User: The target is probable transcription termination protein NusA from Halococcus morrhuae.

Target sequence: MRVTLSDTALRHIALFEDVTGASAVDCLVDDDRVCFLVATGEMSDAIGPDGTTVEQVEERLDKRVSLVENADTAELFVANALAPAVVHNVTISENASTVAYAEVDRADTGVAIGRDGETIETARRLAERQFDIDDIELA

Starting antibody Fv, numbered sequentially along each chain: VH: EVQLVQSGAEVKKPGSSVKVSCKASGGTFSRYAIGWVRQAPGQGLEWMGGIIPILGRADYAQKFQGRVTITADESTTTAYMELSGLTSDDTAVYYCARDYYGSGFDYWGQGTTVTVSS VL: EIVLTQSPDFQSVTPKEKVTITCRASQRIGSYLHWYQQKPDQPPKLLIKYASQSISGVPSRFSGSGSGTDFTLTINGLEAEDAGTYYCHQSYDLPWTFGPGTKVDIK

Folding the sequences together gives this model.
Amino acid sequence: MRVTLSDTALRHIALFEDVTGASAVDCLVDDDRVCFLVATGEMSDAIGPDGTTVEQVEERLDKRVSLVENADTAELFVANALAPAVVHNVTISENASTVAYAEVDRADTGVAIGRDGETIETARRLAERQFDIDDIELA
Amino acid sequence: EVQLVQSGAEVKKPGSSVKVSCKASGGTFSRYAIGWVRQAPGQGLEWMGGIIPILGRADYAQKFQGRVTITADESTTTAYMELSGLTSDDTAVYYCARDYYGSGFDYWGQGTTVTVSS
Amino acid sequence: EIVLTQSPDFQSVTPKEKVTITCRASQRIGSYLHWYQQKPDQPPKLLIKYASQSISGVPSRFSGSGSGTDFTLTINGLEAEDAGTYYCHQSYDLPWTFGPGTKVDIK
């Protein structure tokens, strides 16, 4: 699926790719943070040694940065978007709406939600954009 | 090596239009933005707008919205800037320059002098 | 729109000495700040991109620093050929804007 990128997202992707050498396939831009959807297999390049590469991106953007690894299937994508929470299983239901049910390890429910719900909301936004998933529910 | 070659100087009457061309060679055309920057005599640099040829979308500074049209032709690797409703305040050197998503203008055309006089 | 200011407006500098030019943005722009040199009757030339990144073919005496709102271009060991006008440029948000320029002359 192809997503529409804003001018700001395109500029941030170009900076991200220049600094990290990794590719981004999507970018969510908020007032105080940016999330990059990183091409499959390129997370270590994006993060860099001890996180120093992604810290350079944060400095240059003057915003917090989060990274999600892309995936070819909706199930793996949802699991990646909830990392580092341990996800045991993802089931996609396609009734009146499309909902991903993520079975998250009981100890990791708070991690999957994230501070102020940021992780789960970011996951929902990316899943809607990339896979037309209407919601993510934690089971 | 990347080169941007612009069309020649023009003398125009108030109220008319000017169309400046910018021929790119020696590099990839479609993925790089072509921006247009002008400089009035003794003045600084002013960004007018730009286009990314593969996307076909032009962005304009608000000051020029409605008067400027920026286009690109991938088959000839040429960008165009047309400015209408010319006044004496439009007398300037007009530059095209290449950019990759806001990374800075790394190559510039030689400039096109446009003189608007009655 | 983001306003860039530059200081000083004009410098006359002895060869081999250090030149320092500052650029200040009216809001935080991260490192989306670029530096150009313009000699009389020539187009601008990119010197530094993203506040501090070097450009192939630009002499190493040119360097940049800063982020956020305050940026500095440094010429460490000025040469006669460096006379000209220096501009900062922000690409953080549309419309893109330039500073008013700093003219550097050789004593």

All structures and binding effects discussed here are computed predictions rather than measurements.

What does the first step, heavy-chain R57Y + light-chain D93S, do?

Model: The predicted binding stays just as poor. The changes remove charges from CDR-H2 and CDR-L3, but the antibody has no reliable placement on NusA before or after. The start remains the working design.

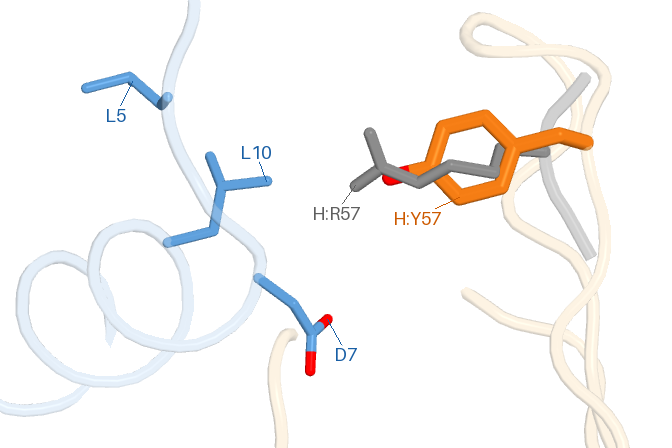
Heavy-chain R57Y near target L5, D7 and L10, with the old side chain gray, the new one orange and target residues blue. Only one of the repeated predictions is pictured each time, with dashes for its possible hydrogen bonds; the description keeps to bonds found in a majority of the models.

User: What about light-chain Y92W + D93S?

Model: It is an equally poor predicted binder. A larger ring and one less acid in CDR-L3 leave the binding mode undefined, and neither change is kept.

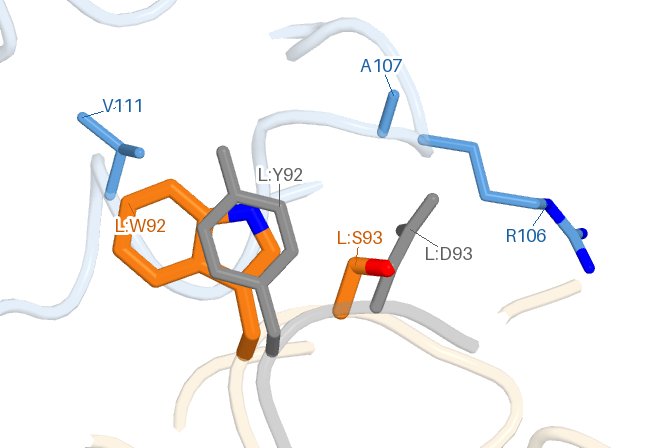
Light-chain Y92W + D93S near target R106, A107 and V111, with the old binder laid onto the new pose.

User: And light-chain D93S + L94H?

Model: The prediction is no better, although this variant becomes the working design. Serine and histidine replace an acid and a hydrophobic residue in CDR-L3, still without trustworthy contacts.

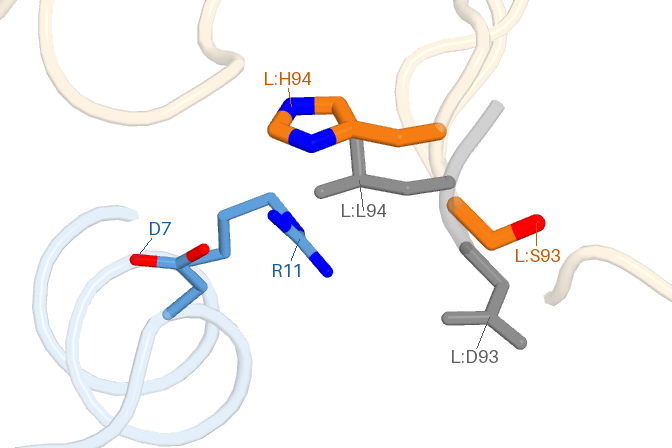
Light-chain D93S + L94H near target D7 and R11.

User: From there, what does light-chain S93E + H94L do?

Model: It comes out level in the prediction. Putting an acid and the leucine back into the loop does not settle the antibody on the target, so light-chain S93 and H94 stay.

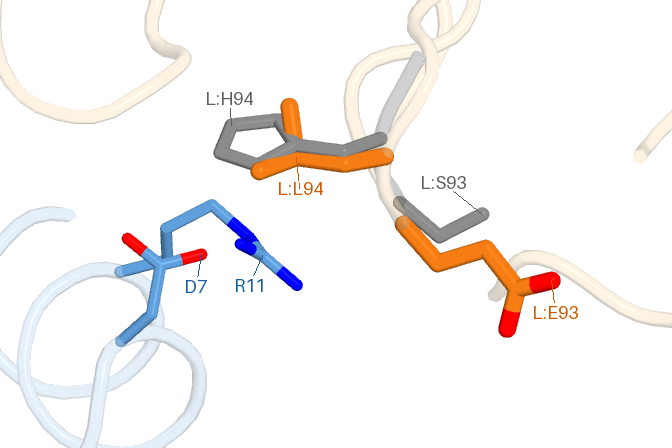
Light-chain S93E + H94L beside target D7 and R11.

User: How does heavy-chain G50H + light-chain H94L fare?

Model: Predicted binding remains equally poor. Histidine adds a ring where CDR-H2 has only glycine, but the placement is still too uncertain to interpret. The pair is dropped.

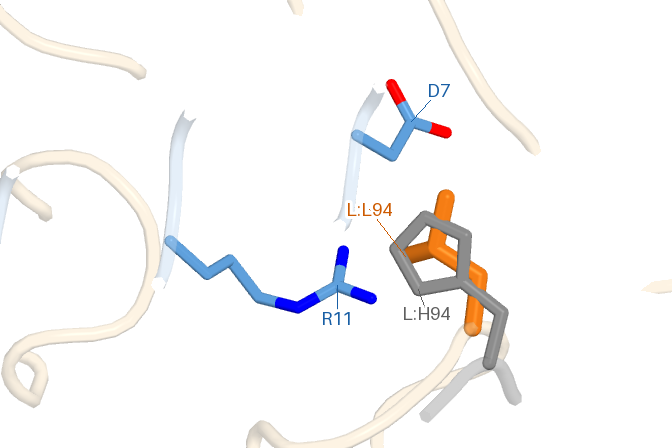
Light-chain H94L with target D7 and R11.

User: What happens with heavy-chain G50Y + D59R?

Model: The modelled interface improves greatly, and this becomes the working design. The antibody now has a defined position. In CDR-H2, R59 rests against target D7 and forms a salt bridge with it, while Y50 grazes target D7 and R11.

Swapping an acid for a base plausibly turns repulsion from D7 into attraction. The two changes arrive together, however, so neither earns the credit alone.

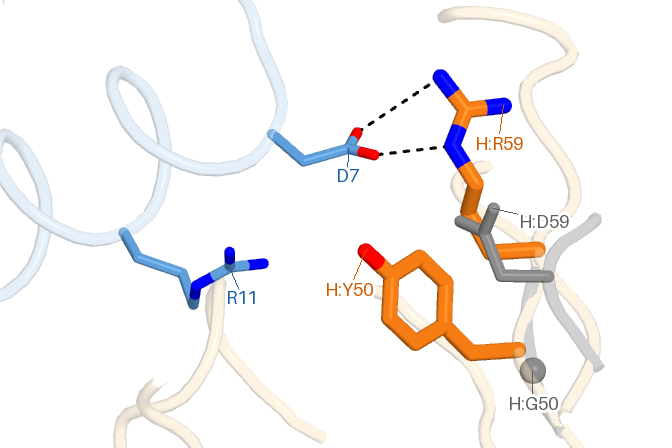
Heavy-chain G50Y + D59R with target D7 and R11.

User: And heavy-chain Y50E + R59K with light-chain H94L?

Model: This is a far poorer predicted binder, with no dependable placement, and it is discarded. It replaces the arginine paired with target D7, the tyrosine near it, and light-chain H94, which lies against D7 and hydrogen-bonds to target R11. Lysine preserves the positive charge, but glutamate may repel D7 and leucine cannot supply histidine's hydrogen bond. Any of the three could contribute.

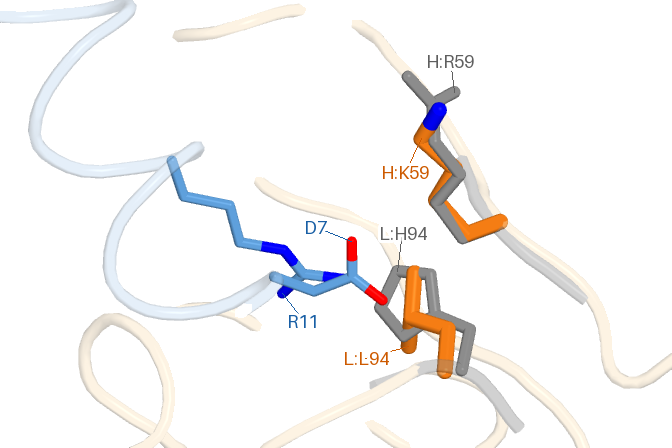
Light-chain H94L + heavy-chain R59K near target D7 and R11, with the old binder laid onto the new pose.

User: What does light-chain S93D + H94T + W96Y do?

Model: It comes out far ahead in the prediction, and all three CDR-L3 changes are carried forward. D93 forms a salt bridge with target R11, which serine only brushes. T94 gives up histidine's packing and hydrogen bond for a faint contact with R11, and Y96 lies against R11 as tryptophan does.

Elsewhere, heavy-chain Y50 gains a hydrogen bond to target D7, while heavy-chain Y101 loses its packing against target A14. Smaller side chains and a complementary charge may fit this helix better, though their effects are not separated.

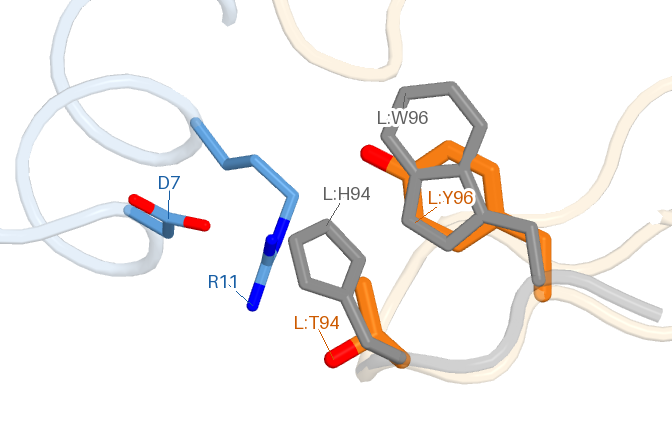
Light-chain H94T + W96Y with target D7 and R11.

User: How about heavy-chain A33Q with light-chain S52D + H89Q?

Model: The modelled interface is about as good as before, so the working design stands. In CDR-L2, D52 turns a glancing contact with target R60 into a salt bridge. The other two positions make no lasting target contact in either form. The contacts do not explain why the bridge brings no net gain.

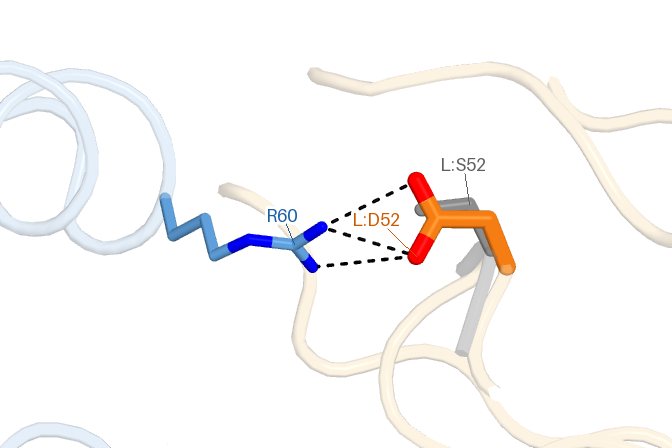
Light-chain S52D beside target R60.

User: What does light-chain T94L do alone?

Model: It makes little difference to predicted binding and is not kept. Leucine packs against target D7, whereas threonine skims target R11. The position appears to tolerate either a small polar side chain or a larger hydrophobic one.

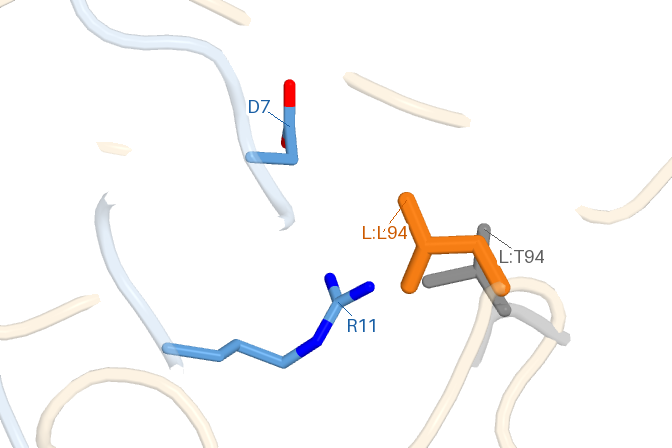
Light-chain T94L with target D7 and R11.

User: And heavy-chain A33N + light-chain Q53K?

Model: The prediction is roughly a tie, and the pair is set aside. Light-chain K53 replaces a hydrogen bond to target D18 with a salt bridge and still leans on target R60. Heavy-chain position 33 stays unengaged.

Hydrogen bonds appear elsewhere to target R11, R60 and the H12 backbone, while heavy-chain Y100 loses one to target E17. Extra polar contacts need not help, perhaps because those groups must give up water to make them.

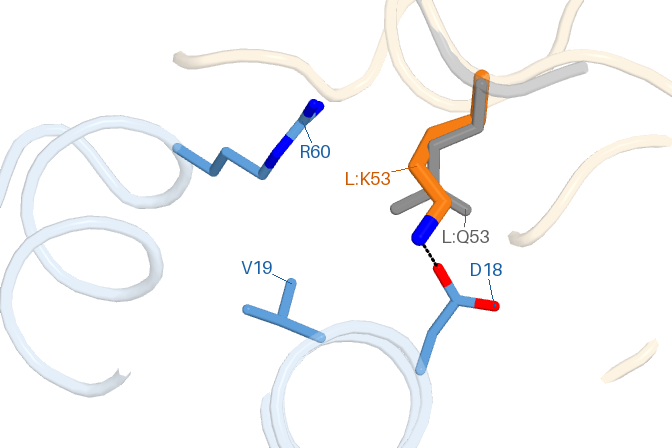
Light-chain Q53K with target D18, V19 and R60.

User: What about heavy-chain G27Y?

Model: It is neither a better nor a poorer predicted binder, so glycine stays. Neither residue at this CDR-H1 position holds a target contact. New hydrogen bonds elsewhere reach target R11, R60 and the L15 backbone, without evident benefit.

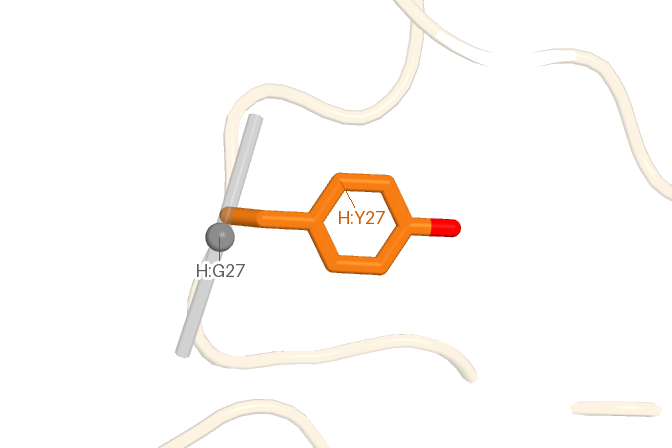
Heavy-chain G27Y, with no target residue close enough to draw.

User: How does heavy-chain L55I fare?

Model: It comes out about even in the prediction and is not adopted. Leucine in CDR-H2 just reaches target L10, while isoleucine sits against target M1. Heavy-chain Y50 also adds packing on target D7 and a hydrogen bond to R11. These similar hydrophobic side chains seem interchangeable here.

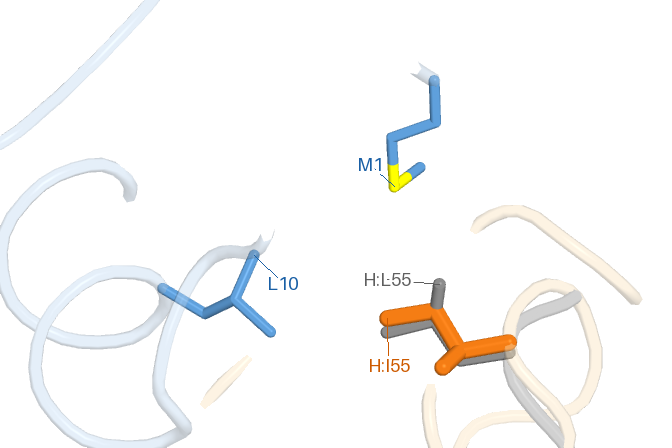
Heavy-chain L55I with target M1 and L10.

User: What happens with light-chain S52D + D93E?

Model: The modelled interface improves, making this the working design. D52 forms a salt bridge with target R60 in place of serine's slight contact, while the longer E93 loses the bridge to target R11 and only grazes it.

Pairing with R60 is a plausible source of the gain. Yet S52D gives no net benefit alongside heavy-chain A33Q + light-chain H89Q, so the accompanying changes seem to matter.

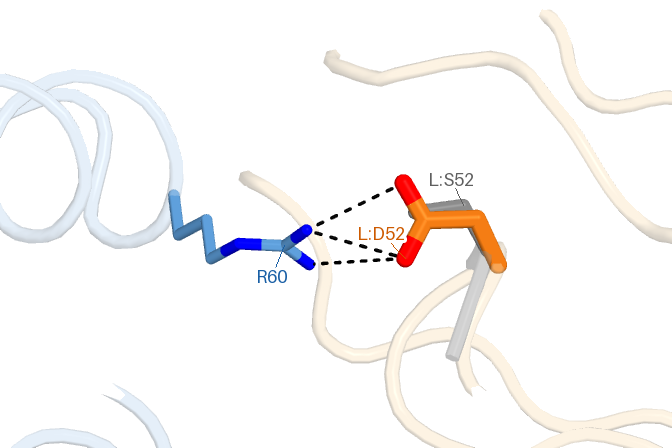
Light-chain S52D with target R60.

User: And heavy-chain Y101L + light-chain Q53S?

Model: That pair falls behind in the prediction and is dropped. In CDR-H3, leucine keeps tyrosine's packing against target L10 and adds A14, while light-chain Y32 gains a hydrogen bond to the target H12 backbone. But light-chain S53 loses glutamine's hydrogen bond to target D18 and merely brushes R60. Serine may be too short, or the lost aromatic ring may matter.

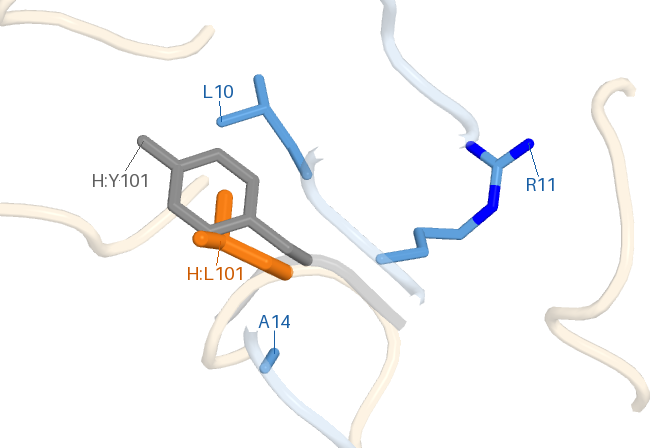
Heavy-chain Y101L with target L10, R11 and A14.

User: What about heavy-chain A33N with light-chain E93D + T94L?

Model: Predicted binding hardly moves, and the working design is unchanged. Light-chain D93 restores the salt bridge to target R11, and L94 trades a faint R11 contact for packing against target D7. Heavy-chain N33 finds no steady partner. This suggests that the bridge from position 93 is optional here.

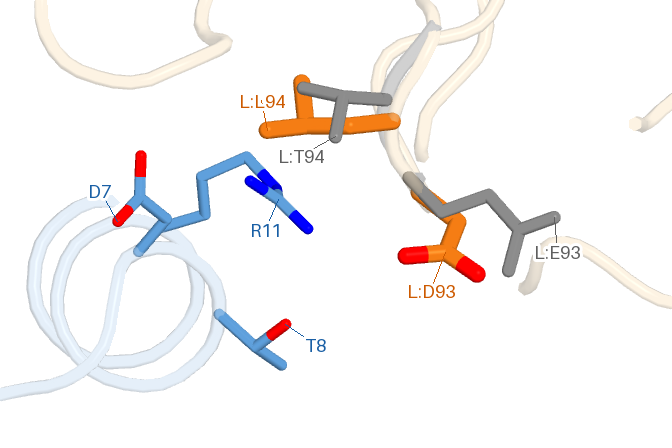
Light-chain E93D + T94L with target D7, T8 and R11.

User: How does heavy-chain G27Y + A33T with light-chain H89Q do?

Model: The modelled interface neither improves nor deteriorates appreciably, and nothing is kept. None of these positions consistently touches NusA before or after, which probably explains the indifference.

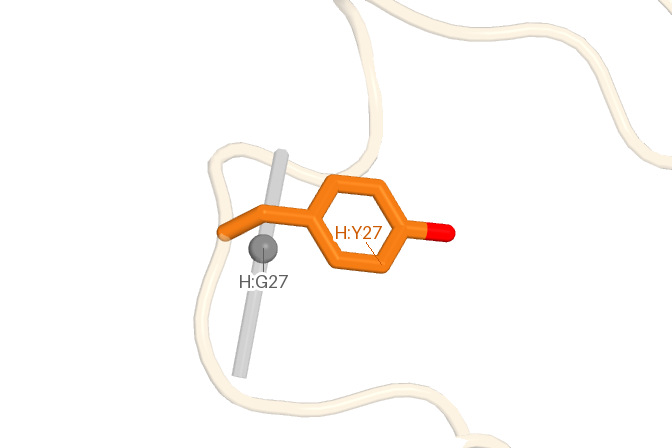
Heavy-chain G27Y, with no target residue near enough to show.

User: What does heavy-chain R59D + light-chain E93D do?

Model: It is a slightly poorer predicted binder and is not retained. Heavy-chain position 59 loses its packing and salt bridge with target D7 and puts a negative charge beside it instead. Light-chain D93 regains its bridge to target R11. The charge reversal is the likelier cost, though the small decline suggests that the interface does not rest on R59 alone.

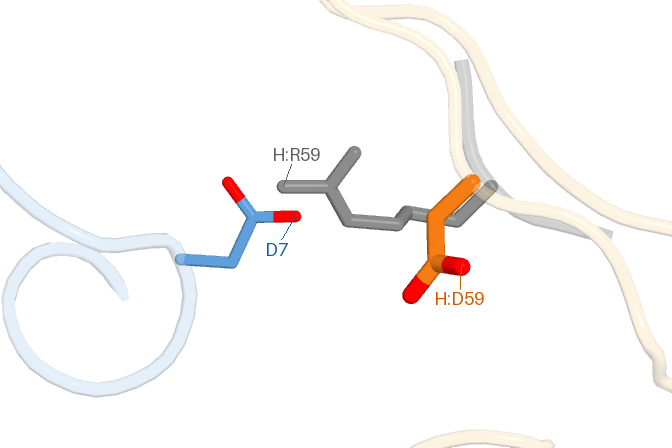
Heavy-chain R59D beside target D7.

User: And light-chain S31E?

Model: The modelled interface deteriorates sharply, so serine stays. In CDR-L1, S31 nestles against target R60, and their backbones share a hydrogen bond. With glutamate, the antibody no longer has a reliable placement. An acid might seem suited to a nearby arginine, but the longer, charged side chain probably cannot fit where the backbones approach so closely.

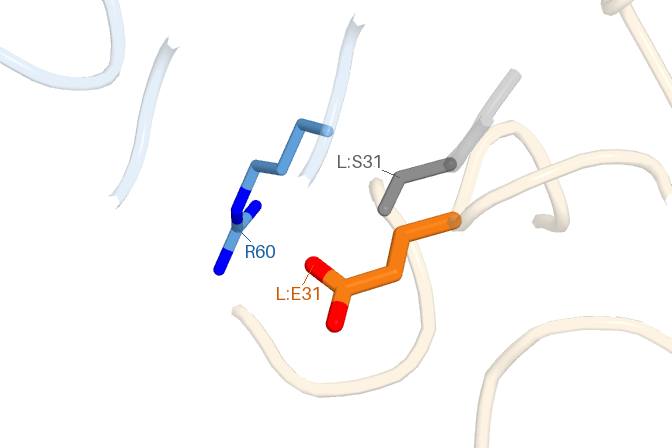
Light-chain S31E beside target R60.

User: Which design is best overall, and what does this target want from a binder?

Model: The best carries heavy-chain G50Y + D59R and light-chain S52D + D93E + L94T + W96Y. It is a far better predicted binder than the start, with a confidently modelled interface.

Final sequence: VH: EVQLVQSGAEVKKPGSSVKVSCKASGGTFSRYAIGWVRQAPGQGLEWMGYIIPILGRARYAQKFQGRVTITADESTTTAYMELSGLTSDDTAVYYCARDYYGSGFDYWGQGTTVTVSS VL: EIVLTQSPDFQSVTPKEKVTITCRASQRIGSYLHWYQQKPDQPPKLLIKYADQSISGVPSRFSGSGSGTDFTLTINGLEAEDAGTYYCHQSYETPYTFGPGTKVDIK

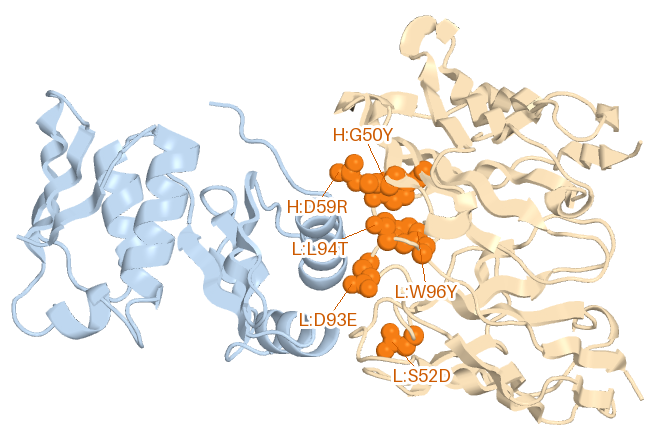
The whole final complex, with the target pale blue, the binder pale orange and side chains that differ from the start as orange spheres.

The predictions favor complementary charges around a patch of tyrosines. Target D7 takes basic side chains at heavy-chain R57 and R59, plus a hydrogen bond from heavy-chain Y50. Light-chain K49 and Q53 offer target D18 a positive charge and a hydrogen bond, while light-chain D52 and R28 pair with target R60 and D62, respectively.

Heavy-chain Y100 and Y101 cover target A14 and L10. Light-chain Y32, Y50 and Y96 pack across the surface around target R11 and L15, and the backbones of light-chain S91 and Y92 hydrogen-bond to R11. Many of these roles rest on modelled contacts rather than isolated changes.

Light-chain positions 93 and 94 and heavy-chain position 55 tolerate some variety, and changes away from the target offer no apparent gain. The predictions favor avoiding acids next to target D7, avoiding heavy-chain Y101L + light-chain Q53S, and keeping a small serine rather than glutamate at light-chain position 31.